# Side-chain preferences of a nanobody modelled against a probable chorismate pyruvate-lyase

The surface covered by the binder was composed mainly of loops, together with short stretches of helix and strand, and presented aromatic and proline side chains alongside polar and charged ones. It belonged to a probable chorismate pyruvate-lyase from Psychromonas, and the binder was a nanobody (VHH) of 125 residues.

Target sequence: MFNQLLNIAASTQWQANISTQHCTQQVLSWLLDDSSLTNKLEGQCQEFNVQVKQQLNTNSTESTLSPYFPYPEKVLVREVLLYCDGVAHVFAQTEIPYSTLSDAQEKLANLGSESLGRVLFKNATLQRSKIEIAEFNIGSEIHAFSESLQQTCQHSLWARRSVFYIENKPLLVSEVFLPASGIYK

Starting nanobody sequence: QLQLQESGPGLVKPSETLSLTCTVSGGSVSDKNAINGWIRQPPGKGLEWIGHIYHSGETHWNPSLENRVTISVDTSKNQFSLKLSSVTAADTAVYYCAYWVLVPDGNYFEPVWYRGQGTLVTVSS

Structure prediction before any mutation:
Amino acid sequence: MFNQLLNIAASTQWQANISTQHCTQQVLSWLLDDSSLTNKLEGQCQEFNVQVKQQLNTNSTESTLSPYFPYPEKVLVREVLLYCDGVAHVFAQTEIPYSTLSDAQEKLANLGSESLGRVLFKNATLQRSKIEIAEFNIGSEIHAFSESLQQTCQHSLWARRSVFYIENKPLLVSEVFLPASGIYK
Amino acid sequence: QLQLQESGPGLVKPSETLSLTCTVSGGSVSDKNAINGWIRQPPGKGLEWIGHIYHSGETHWNPSLENRVTISVDTSKNQFSLKLSSVTAADTAVYYCAYWVLVPDGNYFEPVWYRGQGTLVTVSS
Repeated sequence: MFNQLLNIAASTQWQANISTQHCTQQVLSWLLDDSSLTNKLEGQCQEFNVQVKQQLNTNSTESTLSPYFPYPEKVLVREVLLYCDGVAHVFAQTEIPYSTLSDAQEKLANLGSESLGRVLFKNATLQRSKIEIAEFNIGSEIHAFSESLQQTCQHSLWARRSVFYIENKPLLVSEVFLPASGIYK
Repeated sequence: QLQLQESGPGLVKPSETLSLTCTVSGGSVSDKNAINGWIRQPPGKGLEWIGHIYHSGETHWNPSLENRVTISVDTSKNQFSLKLSSVTAADTAVYYCAYWVLVPDGNYFEPVWYRGQGTLVTVSS
């Protein structure tokens, strides 16, 4: 049923300025951590795995990358689940414009089950935009997806995204914290 | 204040090469945080990406135009150029040069982009 791309990037709920009045310190520590989420998760569990949900080519939308790279172009979309000890903690969707895919991009296009975050944070030219935050309410597509993973909850799901730049080439990384994530504990 | 100005012939014959130059003022074509590029708007259609060139010299083109596009930079004149070979009537459009640059905003970087006024190029016998 969920073999199509999940629609998380087009939400109008994304905000760059988040008030501490709406989040606990626990939640903020997860949302605003600008280090590698992969390394953070690996340090908190015994067995970390990346499961590729899908990786396919699609056309860009103006709402996805237009503030950060205004040329419309084809994109590679990669959706993964970050597993800790057999349980999915994070859903990640990465949008990589074809102009960001270069001869050096073989690592990005051929990641297989390797984490994109691990590859990104080793690059000395890495730069990023402000982290944007969103909540996905019960009833949203991503919330329904979490239920298909046998993770039900009575609360919204936190998400964050940033545009990363490698050698000035952008990519959009969006991460949704699934109910099993430590952000909710 | 950064400004971009396109220059070049407004009329090109079919099968010939369309050639345009963009002059940048108030910024540098060799800024390591900048990308120099070209877009166009065919009559009655939306904007179409042609290609761009990074500080490294690496170039990327719209796949539908691959093998016909050359983009180059002349740092001494602070200009960059477009050559589109083997043109047809389908290449008639308003052509814009574009300059896209990452600027610091606190601990982060944010893009700012600029576009020229555009120049109509007609491909006609």

Every structure and outcome here reflects a computational prediction of the interface, and none was measured in a laboratory. Each variant was made from, and compared with, the best design at that point, termed the template. Residues are numbered sequentially along each chain, without an antibody numbering scheme.

## Y108Q

In the starting design, Y108 of the binder's CDR3 lay against target loop residues R128, S129 and K130. Replacing it with glutamine was, in summary, a predicted setback. The variant could not be placed reliably on the target, so its contacts were unknown, but a flexible amide probably covered the loop less well than an aromatic ring. The template was unchanged.

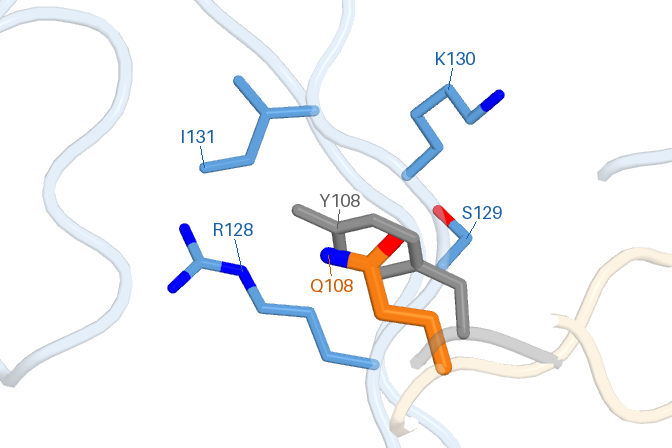
Y108Q beside target R128, S129 and K130, with the old side chain in gray, the new one in orange and target residues in blue. Throughout, dashed lines are the polar contacts of just the one model drawn; the text goes by what most predictions agree on, which may be fewer bonds.

## L102V

Binder L102, also in CDR3, contacted target Y165 and N168. The L102V substitution was neutral with respect to predicted affinity. Valine still reached Y165 but not N168, while binder I35 and W100 gained contacts with target Y71 and P170, respectively. These gains may have offset the shorter side chain. The edit was not carried forward.

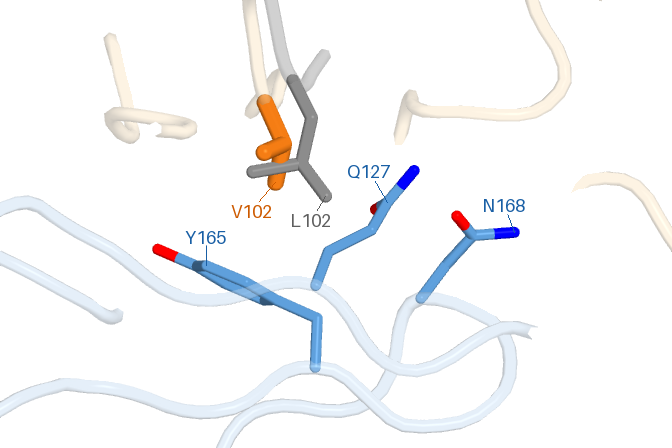
L102V with target Q127, Y165 and N168.

## Y108G

This edit removed the side chain with which binder Y108 covered target R128 to K130. For the variant carrying glycine, modelled association was disfavored relative to the template. No dependable binding geometry emerged. Loss of the ring was again a plausible cause, perhaps compounded by a more mobile CDR3 backbone, and tyrosine was retained.

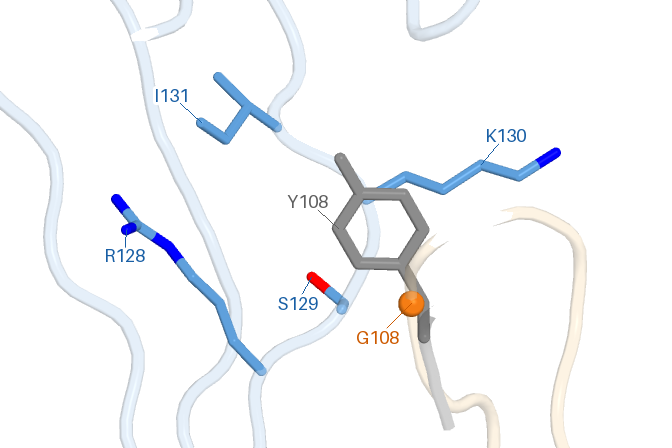
Y108G with target R128, S129, K130 and I131.

## E58L

E58, in the binder's CDR2, formed a salt bridge with target K169. Its replacement by leucine was predicted to be unfavorable for binding. The arrangement of the complex became uncertain. Leucine cannot pair with a lysine's charge, so the missing salt bridge was the likely cost, and the template kept E58.

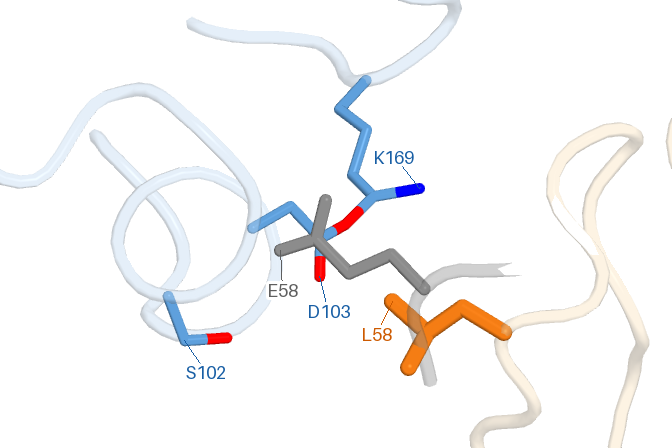
E58L with target S102, D103 and K169.

## H52M, L102V and P111I

These edits altered binder H52 in CDR2, which touched target F69, and the CDR3 residues L102, against target Y165 and N168, and P111, against target Y68. The computed result was a loss in binding, and the new contacts could not be assigned. Because L102V alone had been neutral, suspicion fell on the removal of the histidine ring or the backbone-restraining proline, although neither was isolated. None of the edits was kept.

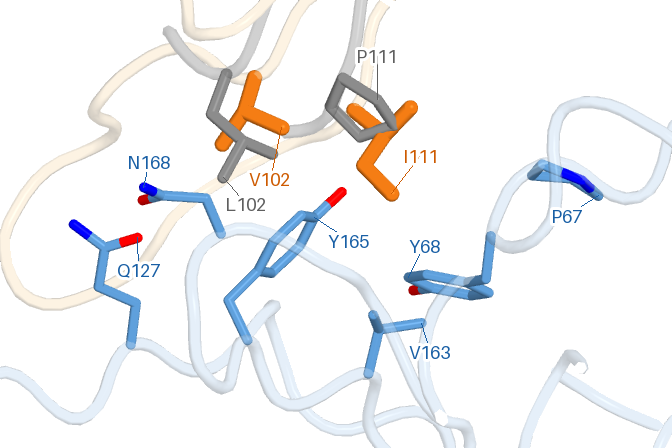
P111I and L102V with target Y68, V163, Y165 and N168.

## I35D, L102A and F109P

Binder I35, in CDR1, only grazed target F69 and N168, while L102 met Y165 and N168. In CDR3, F109 rested on target Q127 and hydrogen-bonded, backbone to backbone, with R128. With I35D, L102A and F109P, the binder was expected to bind far less readily, and no trustworthy pose was obtained. Proline lacks a backbone NH and may have disturbed the pairing, but the added charge or the truncation to alanine could also have contributed. The variant was set aside.

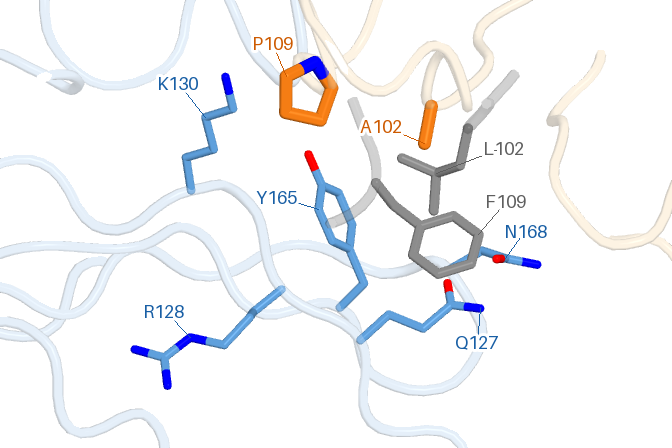
F109P and L102A, laid onto the template's pose, with target Q127, R128, Y165 and N168.

## G37R, Y54F and L102I

Binder G37, in CDR1, made only marginal contact with target Y71. Y54, in CDR2, lay on target N168 and K169, and L102 on Y165 and N168. Taken together, G37R, Y54F and L102I amounted to a predicted improvement, and the variant became the template.

R37 contacted target F69 and formed a salt bridge with E73, F54 lay against target S99 and K169, and I102 kept the partners of leucine. Elsewhere, binder D105 gained a salt bridge with target K130, binder H52 reached S99, binder W100 exchanged P70 for P170, and binder W49 lost Y71. An arginine reaching an acidic residue from a position that had lacked a side chain offered an attractive explanation, but no single edit could be credited.

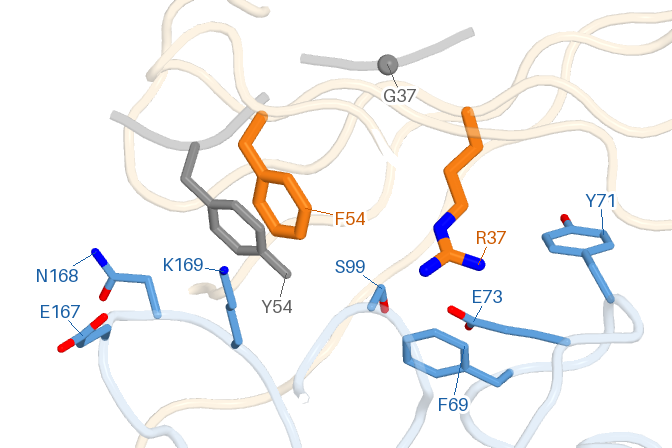
Y54F and G37R with target F69, Y71, E73, S99 and K169.

## W100V

W100, in the binder's CDR3, hydrogen-bonded to the backbone of target Y68 and nestled against F69, Y165 and P170. The W100V substitution greatly reduced predicted affinity and left the binder's placement unresolved. Valine presumably could not span these hydrophobic residues, and its side chain has no counterpart to the indole NH. Tryptophan stayed.

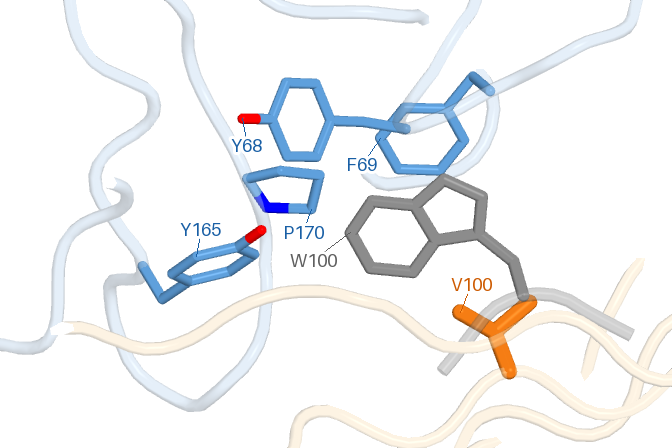
W100V with target Y68, F69, Y165 and P170.

## Y108E

In this template, binder Y108 touched target S129 and K130. With glutamate in its place, computed association was strongly disfavored, and no reliable interface could be described. An acid might have seemed a good match for target R128 and K130, but any attraction apparently failed to compensate for the lost ring. The edit was dropped.

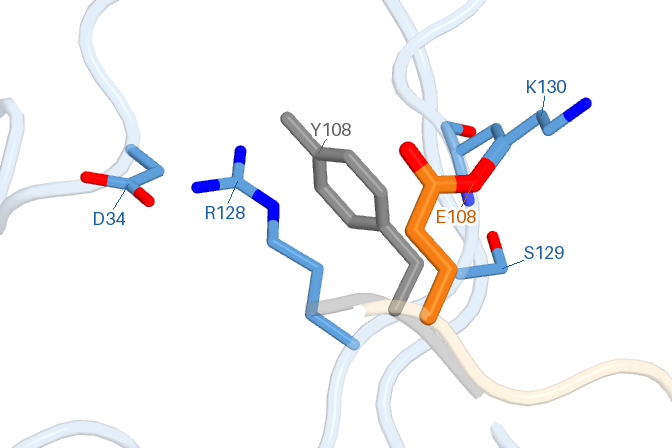
Y108E with target D34, R128, S129 and K130.

## I102K

Binder I102 sat against target Y165 and N168. I102K was predicted to be favorable for binding and entered the template. Lysine preserved that packing and added hydrogen bonds to target Q127 and N168. Its methylene chain seemed to do the work of an aliphatic residue, while its terminal amine reached polar groups that isoleucine could not bond with.

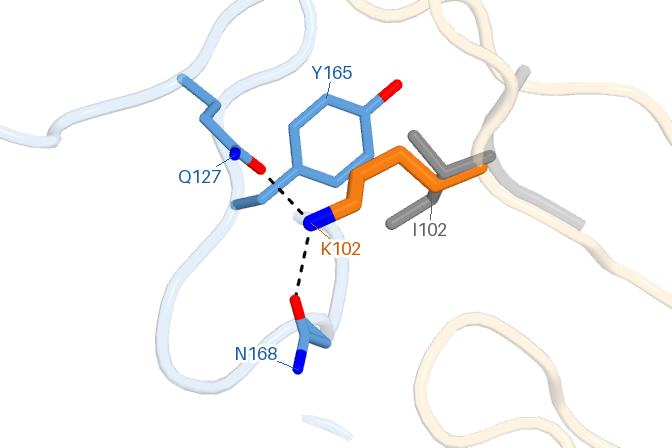
I102K with target Q127, Y165 and N168.

## F109H

Binder F109 now lay on target Q127 and Y165, and its backbone hydrogen-bonded to Y165 and to the backbones of R128 and S129. The prediction for F109H was no change in binding. Histidine maintained these contacts and added a hydrogen bond to Q127, whose benefit may have been cancelled by the cost of burying a smaller, more polar ring. The template kept phenylalanine.

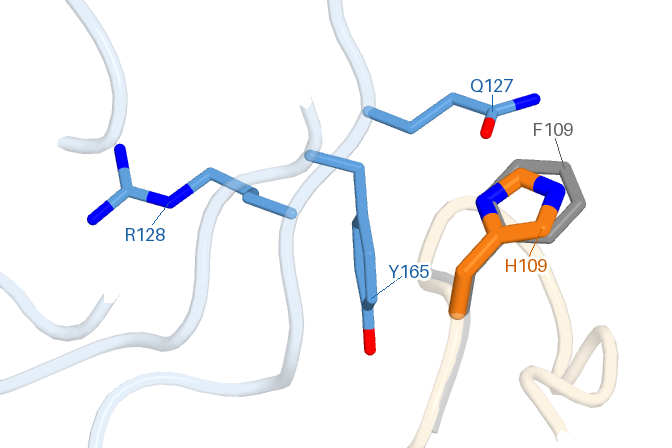
F109H with target Q127, R128 and Y165.

## D105L, Y108V and P111Q

Within the binder's CDR3, D105 paired with target K130, Y108 covered target R128 to K130, and P111 touched target Y68 and V163. Bearing D105L, Y108V and P111Q, the binder was predicted to engage the target far less readily. Its position was too uncertain to define contacts. The result agreed with the other replacements of Y108, although a salt bridge and a proline were lost at the same time. The template stood.

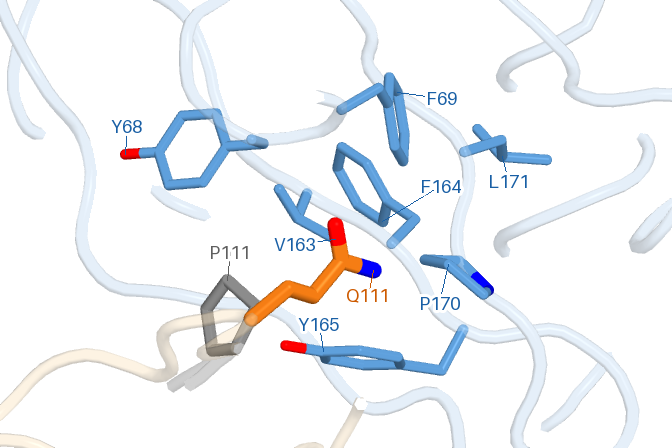
P111Q, laid onto the template's pose, with target Y68, F69, V163 and Y165.

## E58T, D105R and F109L

Binder E58 paired with target K169 while lying near the like-charged D103. Binder D105 paired with target K130, and F109 rested on target Q127 and Y165. Overall, E58T, D105R and F109L were a large predicted setback and were not retained. T58 scarcely reached D103 and R105 found no stable partner, whereas L109 preserved the packing and backbone bonds of phenylalanine. This pointed to the lost salt bridges, without separating the effects of the edits.

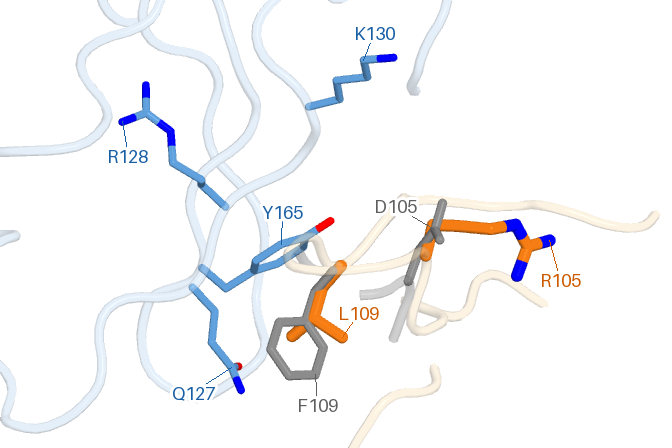
F109L and D105R with target Q127, R128, K130 and Y165.

## F109W

Binder F109 packed against target Q127 and Y165, with its backbone paired to R128 and S129. The F109W substitution enhanced predicted affinity and was carried forward. Tryptophan had the same partners and backbone hydrogen bonds, so the contacts alone did not explain the gain. Its larger ring may have covered the same surface more completely.

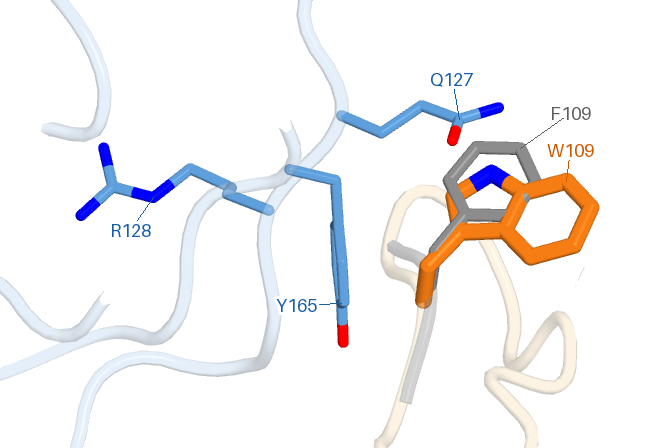
F109W with target Q127, R128 and Y165.

## H60Y

H60, in the binder's CDR2, touched and hydrogen-bonded to target S102. For the binder carrying H60Y, modelled association was on par with the template. Tyrosine kept these interactions and also reached target S99. Binder H52 and F54 made new interactions with S99, and Y108 with target D34, but binder K32, L47 and A98 lost theirs with target N168, P72 and Y71, respectively. The interface appeared to have traded contacts evenly, and H60 remained.

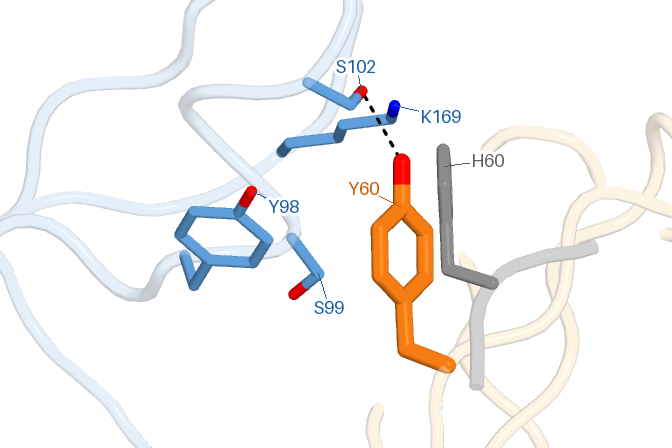
H60Y with target Y98, S99, S102 and K169.

## K102N

Binder K102 lay along target Y165 and N168 and hydrogen-bonded to Q127 and N168. K102N was computed to be highly unfavorable for binding. Asparagine still bonded to Q127 and touched Y165 but lost N168. The backbone of binder W109 also lost its bond to Y165, while binder H60 gained one to the backbone of target S99. Since valine had earlier given up N168 without penalty, asparagine may have suffered from being both short and polar. Lysine was retained.

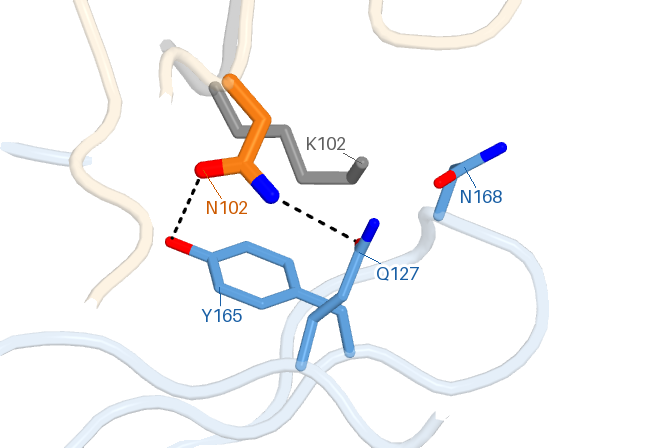
K102N with target Q127, Y165 and N168.

## R37E, E58R and E110D

Binder R37 contacted target F69 and Y71 and paired with E73, and binder E58 paired with target K169. In CDR3, E110 touched target S129 and K130 and bonded to the K130 backbone. The predicted verdict on R37E, E58R and E110D was a loss in binding, so the template was unchanged.

E37 touched and hydrogen-bonded to target Y71, R58 formed a salt bridge with target D103, and D110 added one with K130 while keeping the backbone bond. However, the pairings with E73 and K169 disappeared. Binder K32 and A98 lost their contacts, and W49 shifted from target P72 to Y71. The new charge pairs apparently did not make up for what was lost.

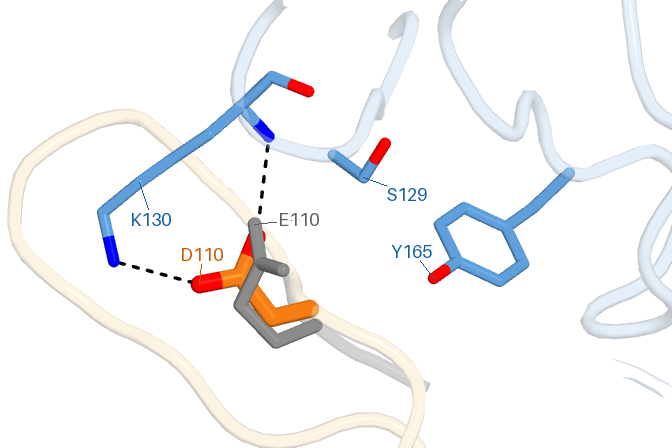
E110D with target S129, K130 and Y165.

## R37G, K102R and W109H

These edits affected binder R37, paired with target E73; K102, bonded to target Q127 and N168; and W109, lying on target Q127 and Y165. With R37G, K102R and W109H, the binder was expected to bind far less readily, and no convincing complex was obtained. Glycine could not sustain the salt bridge, and histidine had earlier only matched phenylalanine, which tryptophan surpassed. Either could have contributed, while the effect of R102 alone remained unknown. The variant was not adopted.

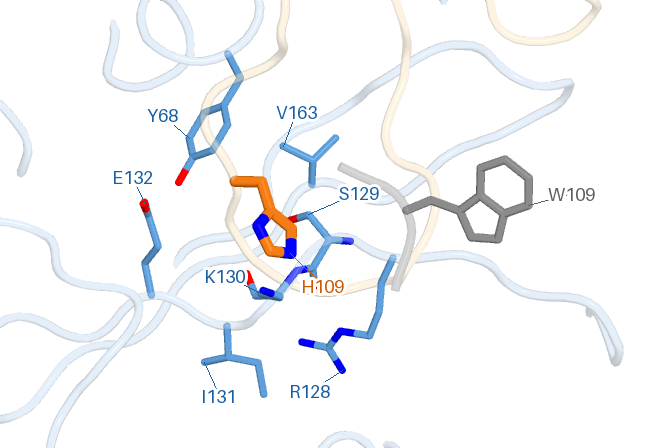
W109H, laid onto the template's pose, with target R128, S129, K130 and V163.

## The design carrying G37R, Y54F, L102K and F109W

The highest-ranked design was the template established by F109W. Its interface was modelled with confidence, and its predicted binding was far better than that of the starting nanobody.

Final nanobody sequence: QLQLQESGPGLVKPSETLSLTCTVSGGSVSDKNAINRWIRQPPGKGLEWIGHIFHSGETHWNPSLENRVTISVDTSKNQFSLKLSSVTAADTAVYYCAYWVKVPDGNYWEPVWYRGQGTLVTVSS

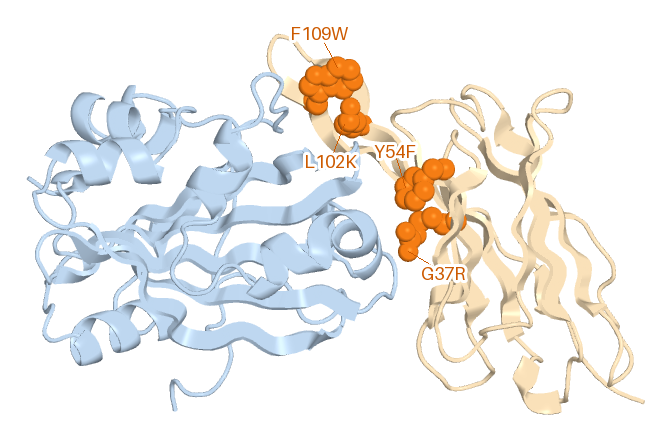
The whole final complex, with the target in pale blue, the binder in pale orange and the side chains that differ from the start as orange spheres.

For this target, the predictions favored an aromatic-rich CDR3: W100 against target F69, Y71, Y165 and P170, Y108 over the target's R128 to K130 loop, and a large ring at binder position 109, whose backbone paired with that loop. At binder position 102 they preferred lysine, which combined packing on target Y165 with hydrogen bonds to Q127 and N168.

Around these residues, the favored design matched binder R37, E58 and D105 to target E73, K169 and K130, respectively, although only E58 was tested alone. Its framework residues I39, L47 and W49 supplied hydrophobic cover for target P72 but were never varied, and binder position 60 accepted either histidine or tyrosine.

The predictions argued against shrinking W100, replacing Y108 with a non-aromatic residue, placing a short polar side chain at position 102, or removing the acid at position 58. Combinations that replaced P111 or put proline at position 109 also fared poorly. Additional hydrogen bonds or salt bridges did not reliably improve predicted binding, particularly where existing contacts were given up in exchange.